# Substitutions in a minibinder against an IS200-like transposase domain

The target was a bacterial protein containing a transposase IS200-like domain. Its site combined helices and neighboring loops, with many basic side chains among nonpolar ones.

Target sequence: MNTKTRYNPDKHHRRTIRMCGYDYAQEGLYFVTVCCRDRACLFGEIVDGEMILNPAGRMVEKCWLDIPKHFPHAVLHDYIIMPNHVHGIIELTDVVAGATNVRAKNFSPLQFRSPSKTIGSIVRGFKIGVTKWMRQNTDTFPVWQRNYYEHIIRNAESYGNIAEYIITNTARWQDDNLYIRINT

Starting minibinder, 64 residues: MNEEDFEKDDEEQDILEEFVMDFIFENDLDISDHEDFQLIENYYEKLEKSGIDPEMLEYARENQ

Structure prediction before any mutation:
């Protein structure tokens, strides 16, 4: 188990003045939920409190884990793939030391023409990857409910509660607000 | 709050995604490839900024 993803007040408390004023992306910890269209259980099923991923679910997990490859400023914390949705905590940080931005580092609060750094752009890229696979391998489209839920995590108590919610989500599936009796 | 168009978000987002999928498949883009991913993101952003015009709406509806 990697403990590096825990909340760190020196790192994750983003009311610092040095970060004020940027509009392009807000650094911080984001709890996101991305749901399937009509709550369709596309990704597998829960058996005895354990998520059993099907091929689509395994692809969803791959796309999730690929987020930092496409968005170097994104750090993944706890996440879970559920039958009809995904929960996760994504941390947005300063741009890692990417060589492409170094020579113009203080050029403007808006970075050079890099893709949008917002949490919305990250979720969009994730959804696109999954949708592409689903179009190639199934007849399911649209895959996703439009939009997504996002919540900025602002303190250690909230972070702990949300992380616990994610980790225990499979055990709570039948009580989950997104639960649908798909076998009825 | 700007209540101009929630239905715009619903239908236009679906159509944007269809055009992005068409772009991906027409060009054999690989999501796992960083350069291809950048092309996809740039295309999506371009569509979002341009908006969906009536011809794009008609094409998307007629080809579905």
């Amino acid at each position: 188990m990697n403990t590096k993803t825990r909340y760190n007040p020196d790192k994750h408390h983003r009311r610092t003045i040095r970060m004020c004023g940027y509009d392009y992306a807000q650094e911080g910890l984001y709890f996101v939920t991305v749901c399937c269209r009509d709550r369709a259980c596309l990704f597998g099923e829960i058996v005895d409190g354990e998520m059993i991923l099907n091929p689509a679910g395994r692809m969803v997990e791959k796309c999730w884990l690929d987020i930092p490859k496409h968005f170097p400023h994104a750090v993944l914390h706890d996440y879970i793939i559920m039958p009809n949705h995904v929960h996760g905590i994504i941390e947005l940080t300063d741009v890692v030391a990417g060589a492409t931005n170094v020579r113009a580092k203080n050029f403007s609060p808006l970075q050079f023409r890099s893709p949008s750094k917002t949490i919305g752009s990250i979720v969009r890229g994730f959804k696109i990857g999954v949708t592409k696979w689903m179009r190639q391998n199934t007849d399911t489209f649209p895959v996703w409910q439009r939009n997504y839920y996002e919540h900025i995590i602002r303190n250690a108590e909230s972070y702990g509660n949300i992380a616990e919610y994610i980790i225990t989500n499979t055990a709570r599936w039948q009580d989950d607000n997104l639960y649908i009796r798909i076998n009825t | 709050m700007n209540e101009e168009d929630f239905e715009k978000d619903d239908e236009e987002q679906d159509i944007l995604e269809e055009f992005v999928m068409d772009f991906i498949f027409e060009n054999d883009l690989d999501i796992s490839d960083h350069e291809d991913f950048q092309l996809i993101e740039n295309y999506y952003e371009k569509l979002e900024k341009s908006g969906i015009d009536p011809e794009m709406l008609e094409y998307a509806r007629e080809n579905q």

All structures and binding outcomes here were computed, and none was measured. Each trial modified the best design so far, called the template.

## Trial 1

Two substitutions went into the binder's first helix, Glu18 to Tyr and Met21 to Asp. Glu18 had formed a salt bridge with target Arg135, while Met21 lay across Ile128, Thr131, Lys132 and Arg135. The variant was predicted to engage the target less tightly than the template. It could not be placed reliably, though burying a carboxylate where methionine had been was plausibly costly.

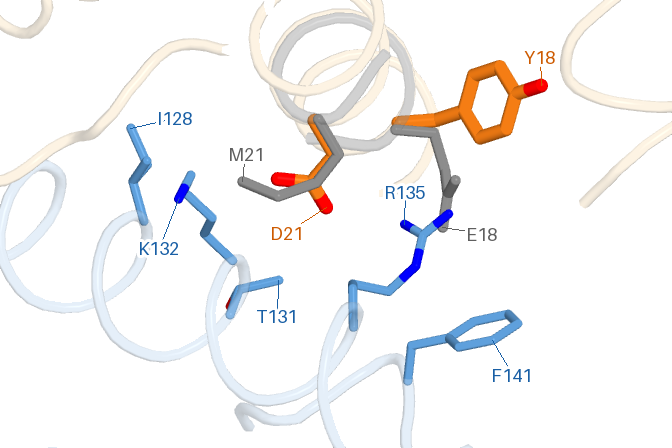
Met21 to Asp and Glu18 to Tyr are overlaid on the template's pose, with old side chains gray, new ones orange, and target residues, including Ile128 and Arg135, blue. These views use one predicted model apiece and draw its polar contacts as dashes; the text counts only contacts that most of the models share.

## Trial 2

Met21 to Gln changed the same methionine, and Glu48 to Tyr replaced a second-helix acid paired with target Arg124. Together they were computed to be unfavorable for binding. No dependable pose emerged, and either lost packing or lost charge could have been responsible.

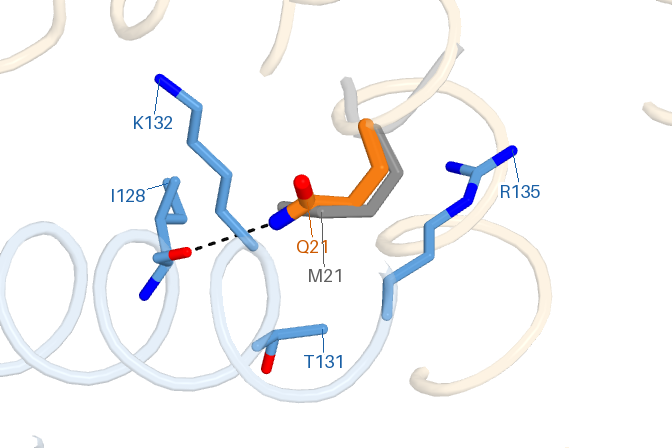
Met21 to Gln is shown beside target Ile128, Thr131, Lys132 and Arg135.

## Trial 3

Phe37 to Asn and Glu41 to Tyr altered the second helix, where Phe37 had touched target His70, Phe71 and Gly125, and Glu41 had paired with Arg124. Once both were introduced, the modelled interaction weakened. The binder's placement became uncertain. Losing the phenyl ring was a reasonable suspect, but its effect was not isolated.

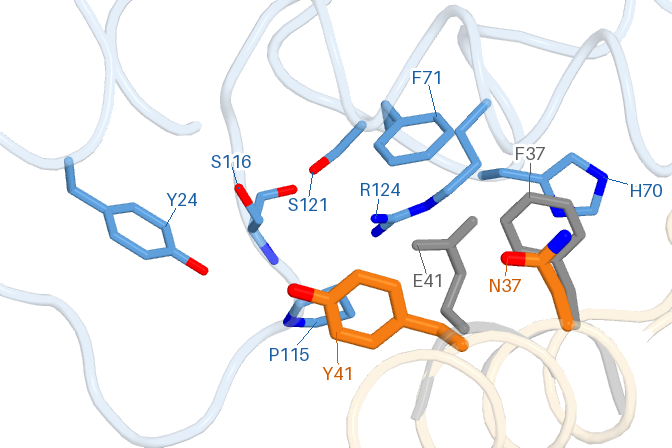
Phe37 to Asn and Glu41 to Tyr are overlaid on the template's pose near target His70, Phe71 and Arg124.

## Trial 4

Ile31 to Lys was combined with Ile40 to Lys. From a binder loop, Ile31 had contacted target Gly129 and Lys132 and made a backbone hydrogen bond to His70; Ile40, in the second helix, had met target Ile128. The variant performed worse than the template in the prediction. It lacked a trustworthy pose, perhaps because lysines suited neither the nonpolar contacts nor their basic surroundings.

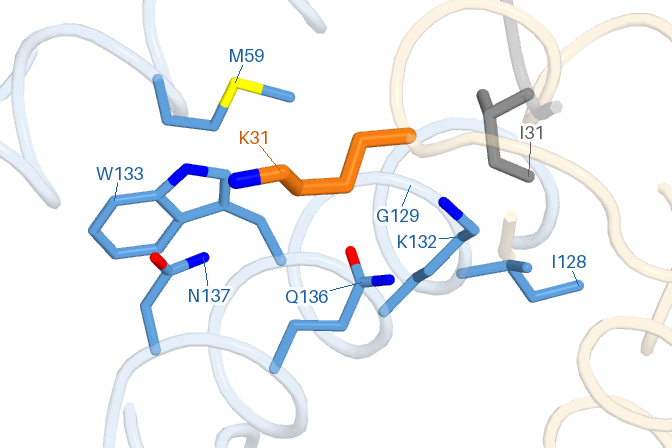
Ile31 to Lys is overlaid on the template's pose near target Ile128, Gly129 and Lys132.

## Trial 5

Next came Gln13 to Asp, in the first helix, and Ile40 to Asp, replacing residues that rested against target Arg146 and Ile128, respectively. Relative to the template, predicted affinity was lowered. No clear pose was found. Variants with either charge at binder position 40 had now lost ground, suggesting a nonpolar preference, although each carried a second substitution.

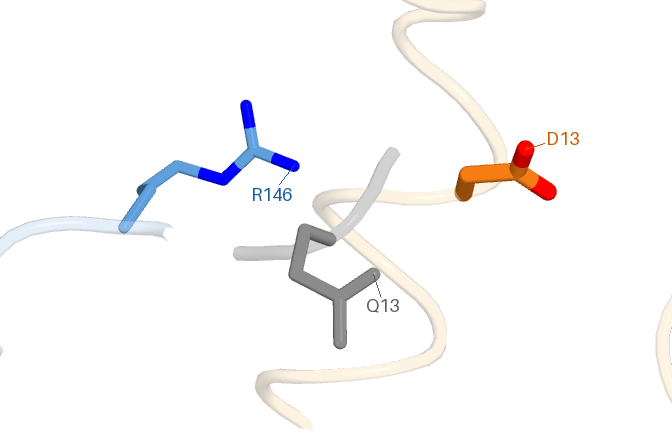
Gln13 to Asp is overlaid on the template's pose beside target Arg146.

## Trial 6

Glu45 to Asp shortened a second-helix side chain that had no persistent target contact. This binder was predicted to engage the target more tightly than the template. Asp45 formed a salt bridge with target Arg124, and binder Glu41 gained a backbone hydrogen bond to that arginine. The shorter side chain probably positioned its charge better. This variant became the template.

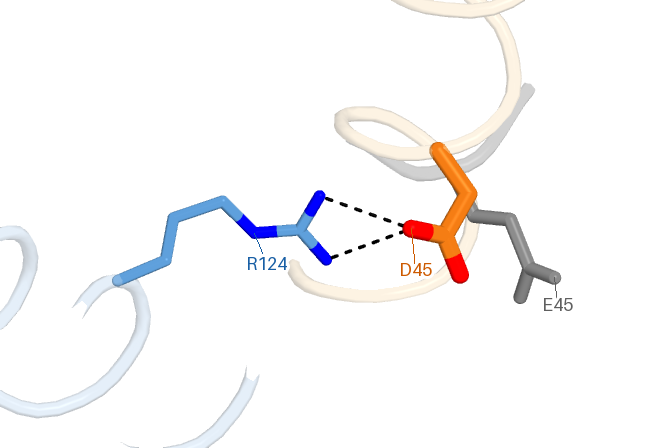
Glu45 to Asp is shown with target Arg124.

## Trial 7

Glu17 to Arg reversed the charge of a first-helix residue that only grazed target Thr131. The substitution was computed to be strongly unfavorable for binding. No reliable pose remained. So faint a contact hardly explained the loss, but repulsion from the basic site may have.

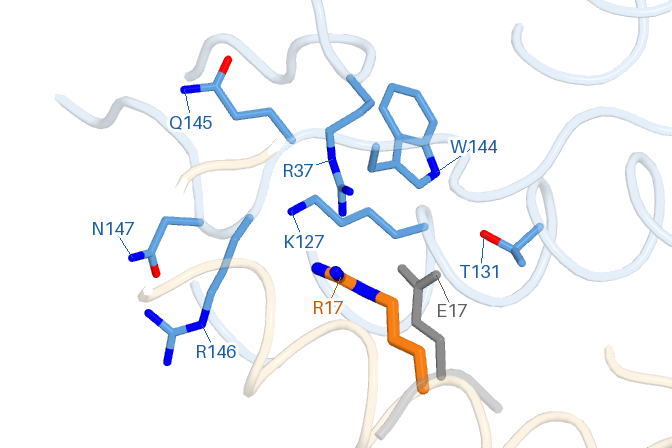
Glu17 to Arg is overlaid on the template's pose near target Arg37, Lys127, Thr131 and Arg146.

## Trial 8

Phe25 to Gln replaced a first-helix ring lying against target Lys132, Arg135 and Gln136. With glutamine there, the modelled interaction weakened. Gln25 made no lasting contact, and binder Ile40 left target Ile128, although binder Val20, Ile31 and His34 gained contacts. The ring had probably covered the aliphatic stems of those target side chains better than an amide could.

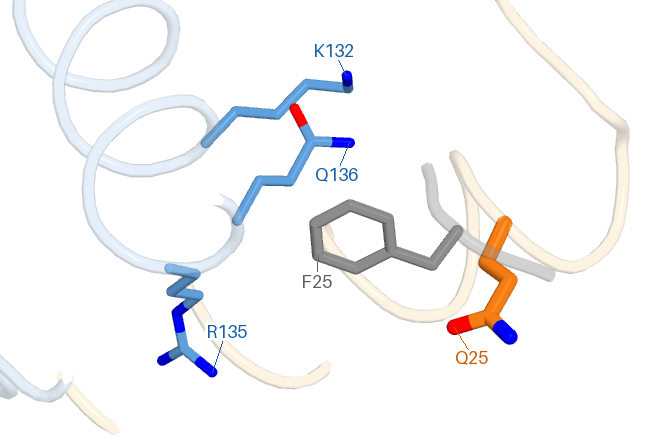
Phe25 to Gln is shown against target Lys132, Arg135 and Gln136.

## Trial 9

Glu48 to Ala removed a carboxylate paired with target Arg124. The variant was predicted to perform far worse than the template. It could not be docked with confidence, and since nothing else was substituted, the missing salt bridge was the likely cause.

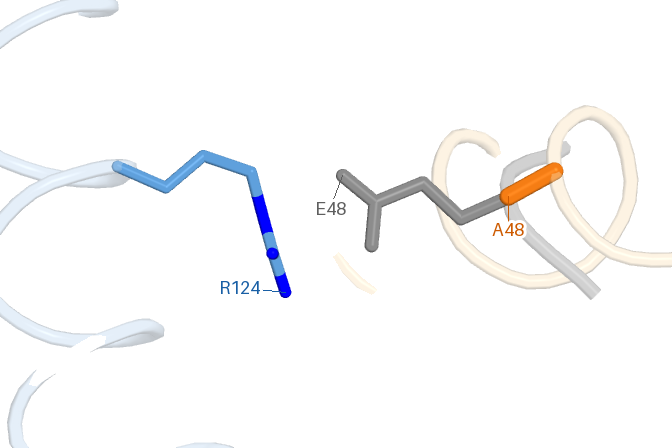
Glu48 to Ala is shown beside target Arg124.

## Trial 10

Glu18 to Arg and Lys46 to Asp reversed a charge on each interface helix. Glu18 had paired with target Arg135, whereas Lys46 had no regular partner. Predicted affinity rose relative to the template. Binder Arg18 and Glu17 now lay against target Phe141, and Asp46 formed a salt bridge with target Arg113. Either substitution could have supplied the gain, and both were carried forward.

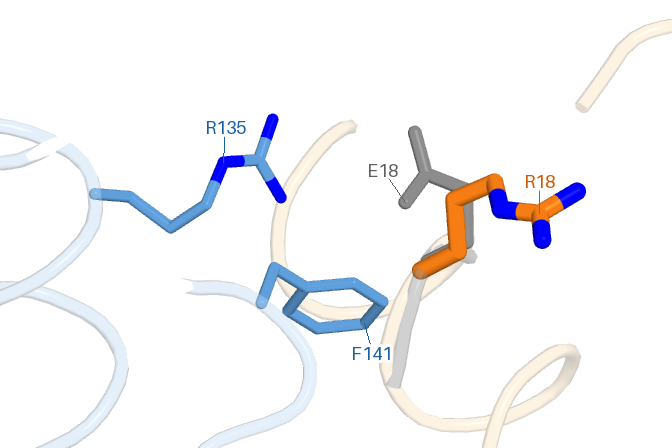
Glu18 to Arg is shown with target Arg135 and Phe141.

## Trial 11

Asp9 to Thr accompanied a repeat of Glu48 to Ala. Asp9, in a binder loop, had leaned on target Arg146 and made a backbone hydrogen bond to it; Glu48 still paired with target Arg124. This binder was predicted to hold the target less tightly than the template. The pose moved, Thr9 only brushed Arg146, and Ala48 lost touch with Arg124. A new salt bridge from binder Asp10 to Arg146 apparently did not compensate.

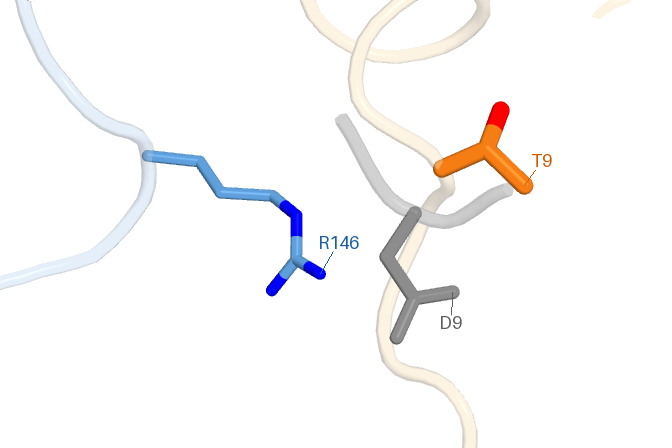
Asp9 to Thr is shown beside target Arg146.

## Trial 12

Gln13 to Glu and, in the second helix, Gln38 to Trp replaced residues touching target Arg146 and Pro115, respectively. The pair was computed to be unfavorable for binding. Glu13 kept its contact, adding a salt bridge to target Lys127 and a hydrogen bond to the Asn147 backbone. Trp38, however, left Pro115 and merely skimmed target His70, so a poorly fitting indole may have outweighed those gains.

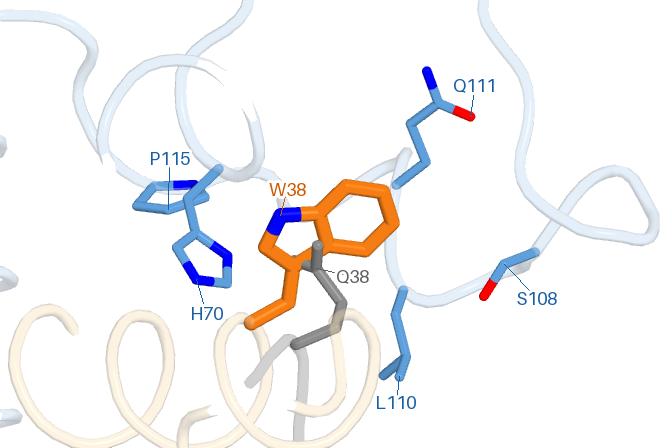
Gln38 to Trp is shown near target His70 and Pro115.

## Trial 13

Glu41 to Met replaced another acid paired with target Arg124. Once methionine was introduced, the modelled interaction strengthened. Met41 settled against target Ser121, Arg124 and Gly125, and binder Ile31 reached target Ile128. With binder Asp45 and Glu48 available to balance the arginine, nonpolar packing was probably worth more here than another charge. Met41 joined the template.

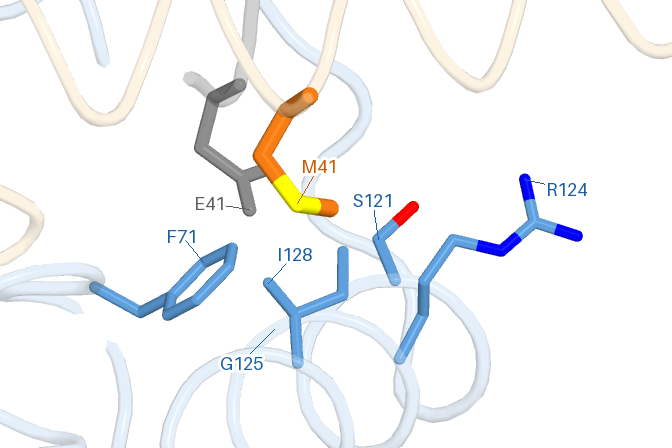
Glu41 to Met is shown against target Ser121, Arg124 and Gly125.

## Trial 14

Met21 to Val came with Tyr44 to Arg. Met21 had spanned target Ile128, Thr131, Lys132 and Arg135, and second-helix Tyr44 had covered target Arg124 and Ile128. The variant performed far worse than the template in the prediction. The binder shifted, its Val21 and Ile40 both missed Ile128, and Arg44 sat close to the like-charged Arg124. Repulsion and lost packing may both have contributed.

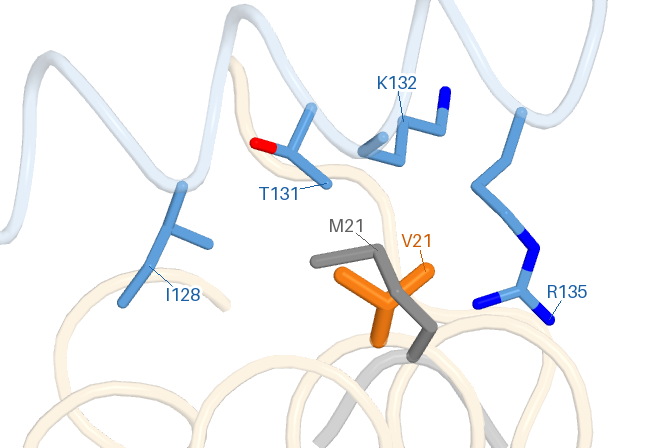
Met21 to Val is shown with target Ile128, Thr131, Lys132 and Arg135.

## Trial 15

Lys8 to Leu changed a loop residue without a stable target contact, and Gln38 to Tyr changed the neighbor of target Pro115. Predicted affinity was raised over the template's. In a shifted pose, Leu8 made a backbone hydrogen bond to target Arg146, and Tyr38 lay against target Phe112, Ser114 and Pro115. Tyrosine seemed to fit this loop better than tryptophan had, though its contribution was not isolated. Both substitutions were kept.

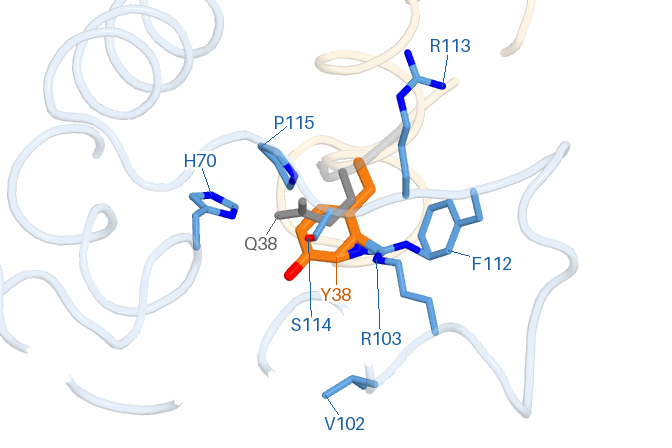
Gln38 to Tyr is shown beside target Phe112, Ser114 and Pro115.

## Trial 16

Leu8 to Asp and Tyr44 to Asp put acids where Leu8 had bonded to target Arg146 and Tyr44 had covered target Arg124 and Ile128. This binder was predicted to engage less tightly than the template. Asp8 made no sustained contact. Asp44 still touched Ile128 and paired with Arg124, but binder Glu48 lost its own salt bridge there, so the new pairing apparently just displaced the old.

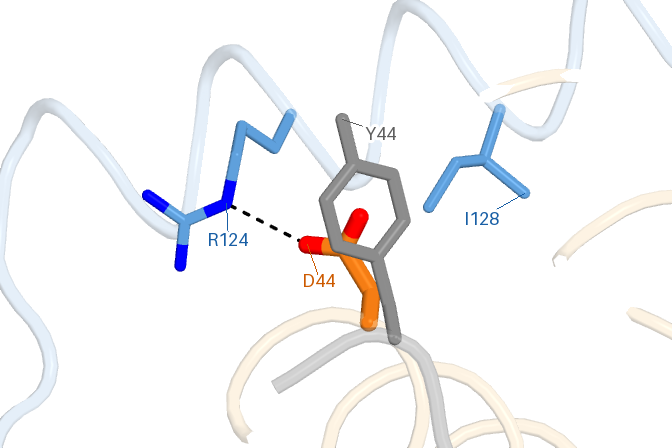
Tyr44 to Asp is shown with target Arg124 and Ile128.

## What the target wants from a binder

The best design came from trial 15 and was predicted to bind far better than the start. It carried Lys8 to Leu, Glu18 to Arg, Gln38 to Tyr, Glu41 to Met, Glu45 to Asp and Lys46 to Asp.

Final sequence: MNEEDFELDDEEQDILERFVMDFIFENDLDISDHEDFYLIMNYYDDLEKSGIDPEMLEYARENQ

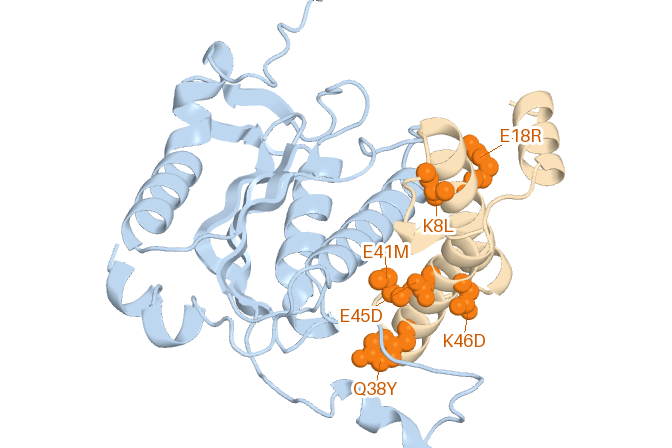
The final complex is shown with the target pale blue, the binder pale orange, and side chains differing from the start as orange spheres.

The predictions favored a nonpolar center on the target helix bearing Gly125, Ile128 and Lys132, supplied by binder Met21, Phe25, Ile31, Phe37, Ile40, Met41 and Tyr44. Single substitutions supported Phe25 and Met41, while evidence for the others came from pairs. Binder Tyr38 extended this surface to the target loop around Pro115, and the backbone at binder position 8 held target Arg146.

Around that center, the predictions favored acids facing arginines. In the final model, binder Asp10 met target Arg146, Asp14 met Arg37, and Glu48 met Arg124. Binder Asp46 paired with target Arg113, as did Asp45, which had changed partners. Charge alone was an incomplete guide, since binder Arg18 was tolerated against target Phe141 despite the nearby Arg135.

The predictions argued against polar or charged replacements in the binder's center, arginine at position 17, removal of Glu48 and, more tentatively, tryptophan at position 38.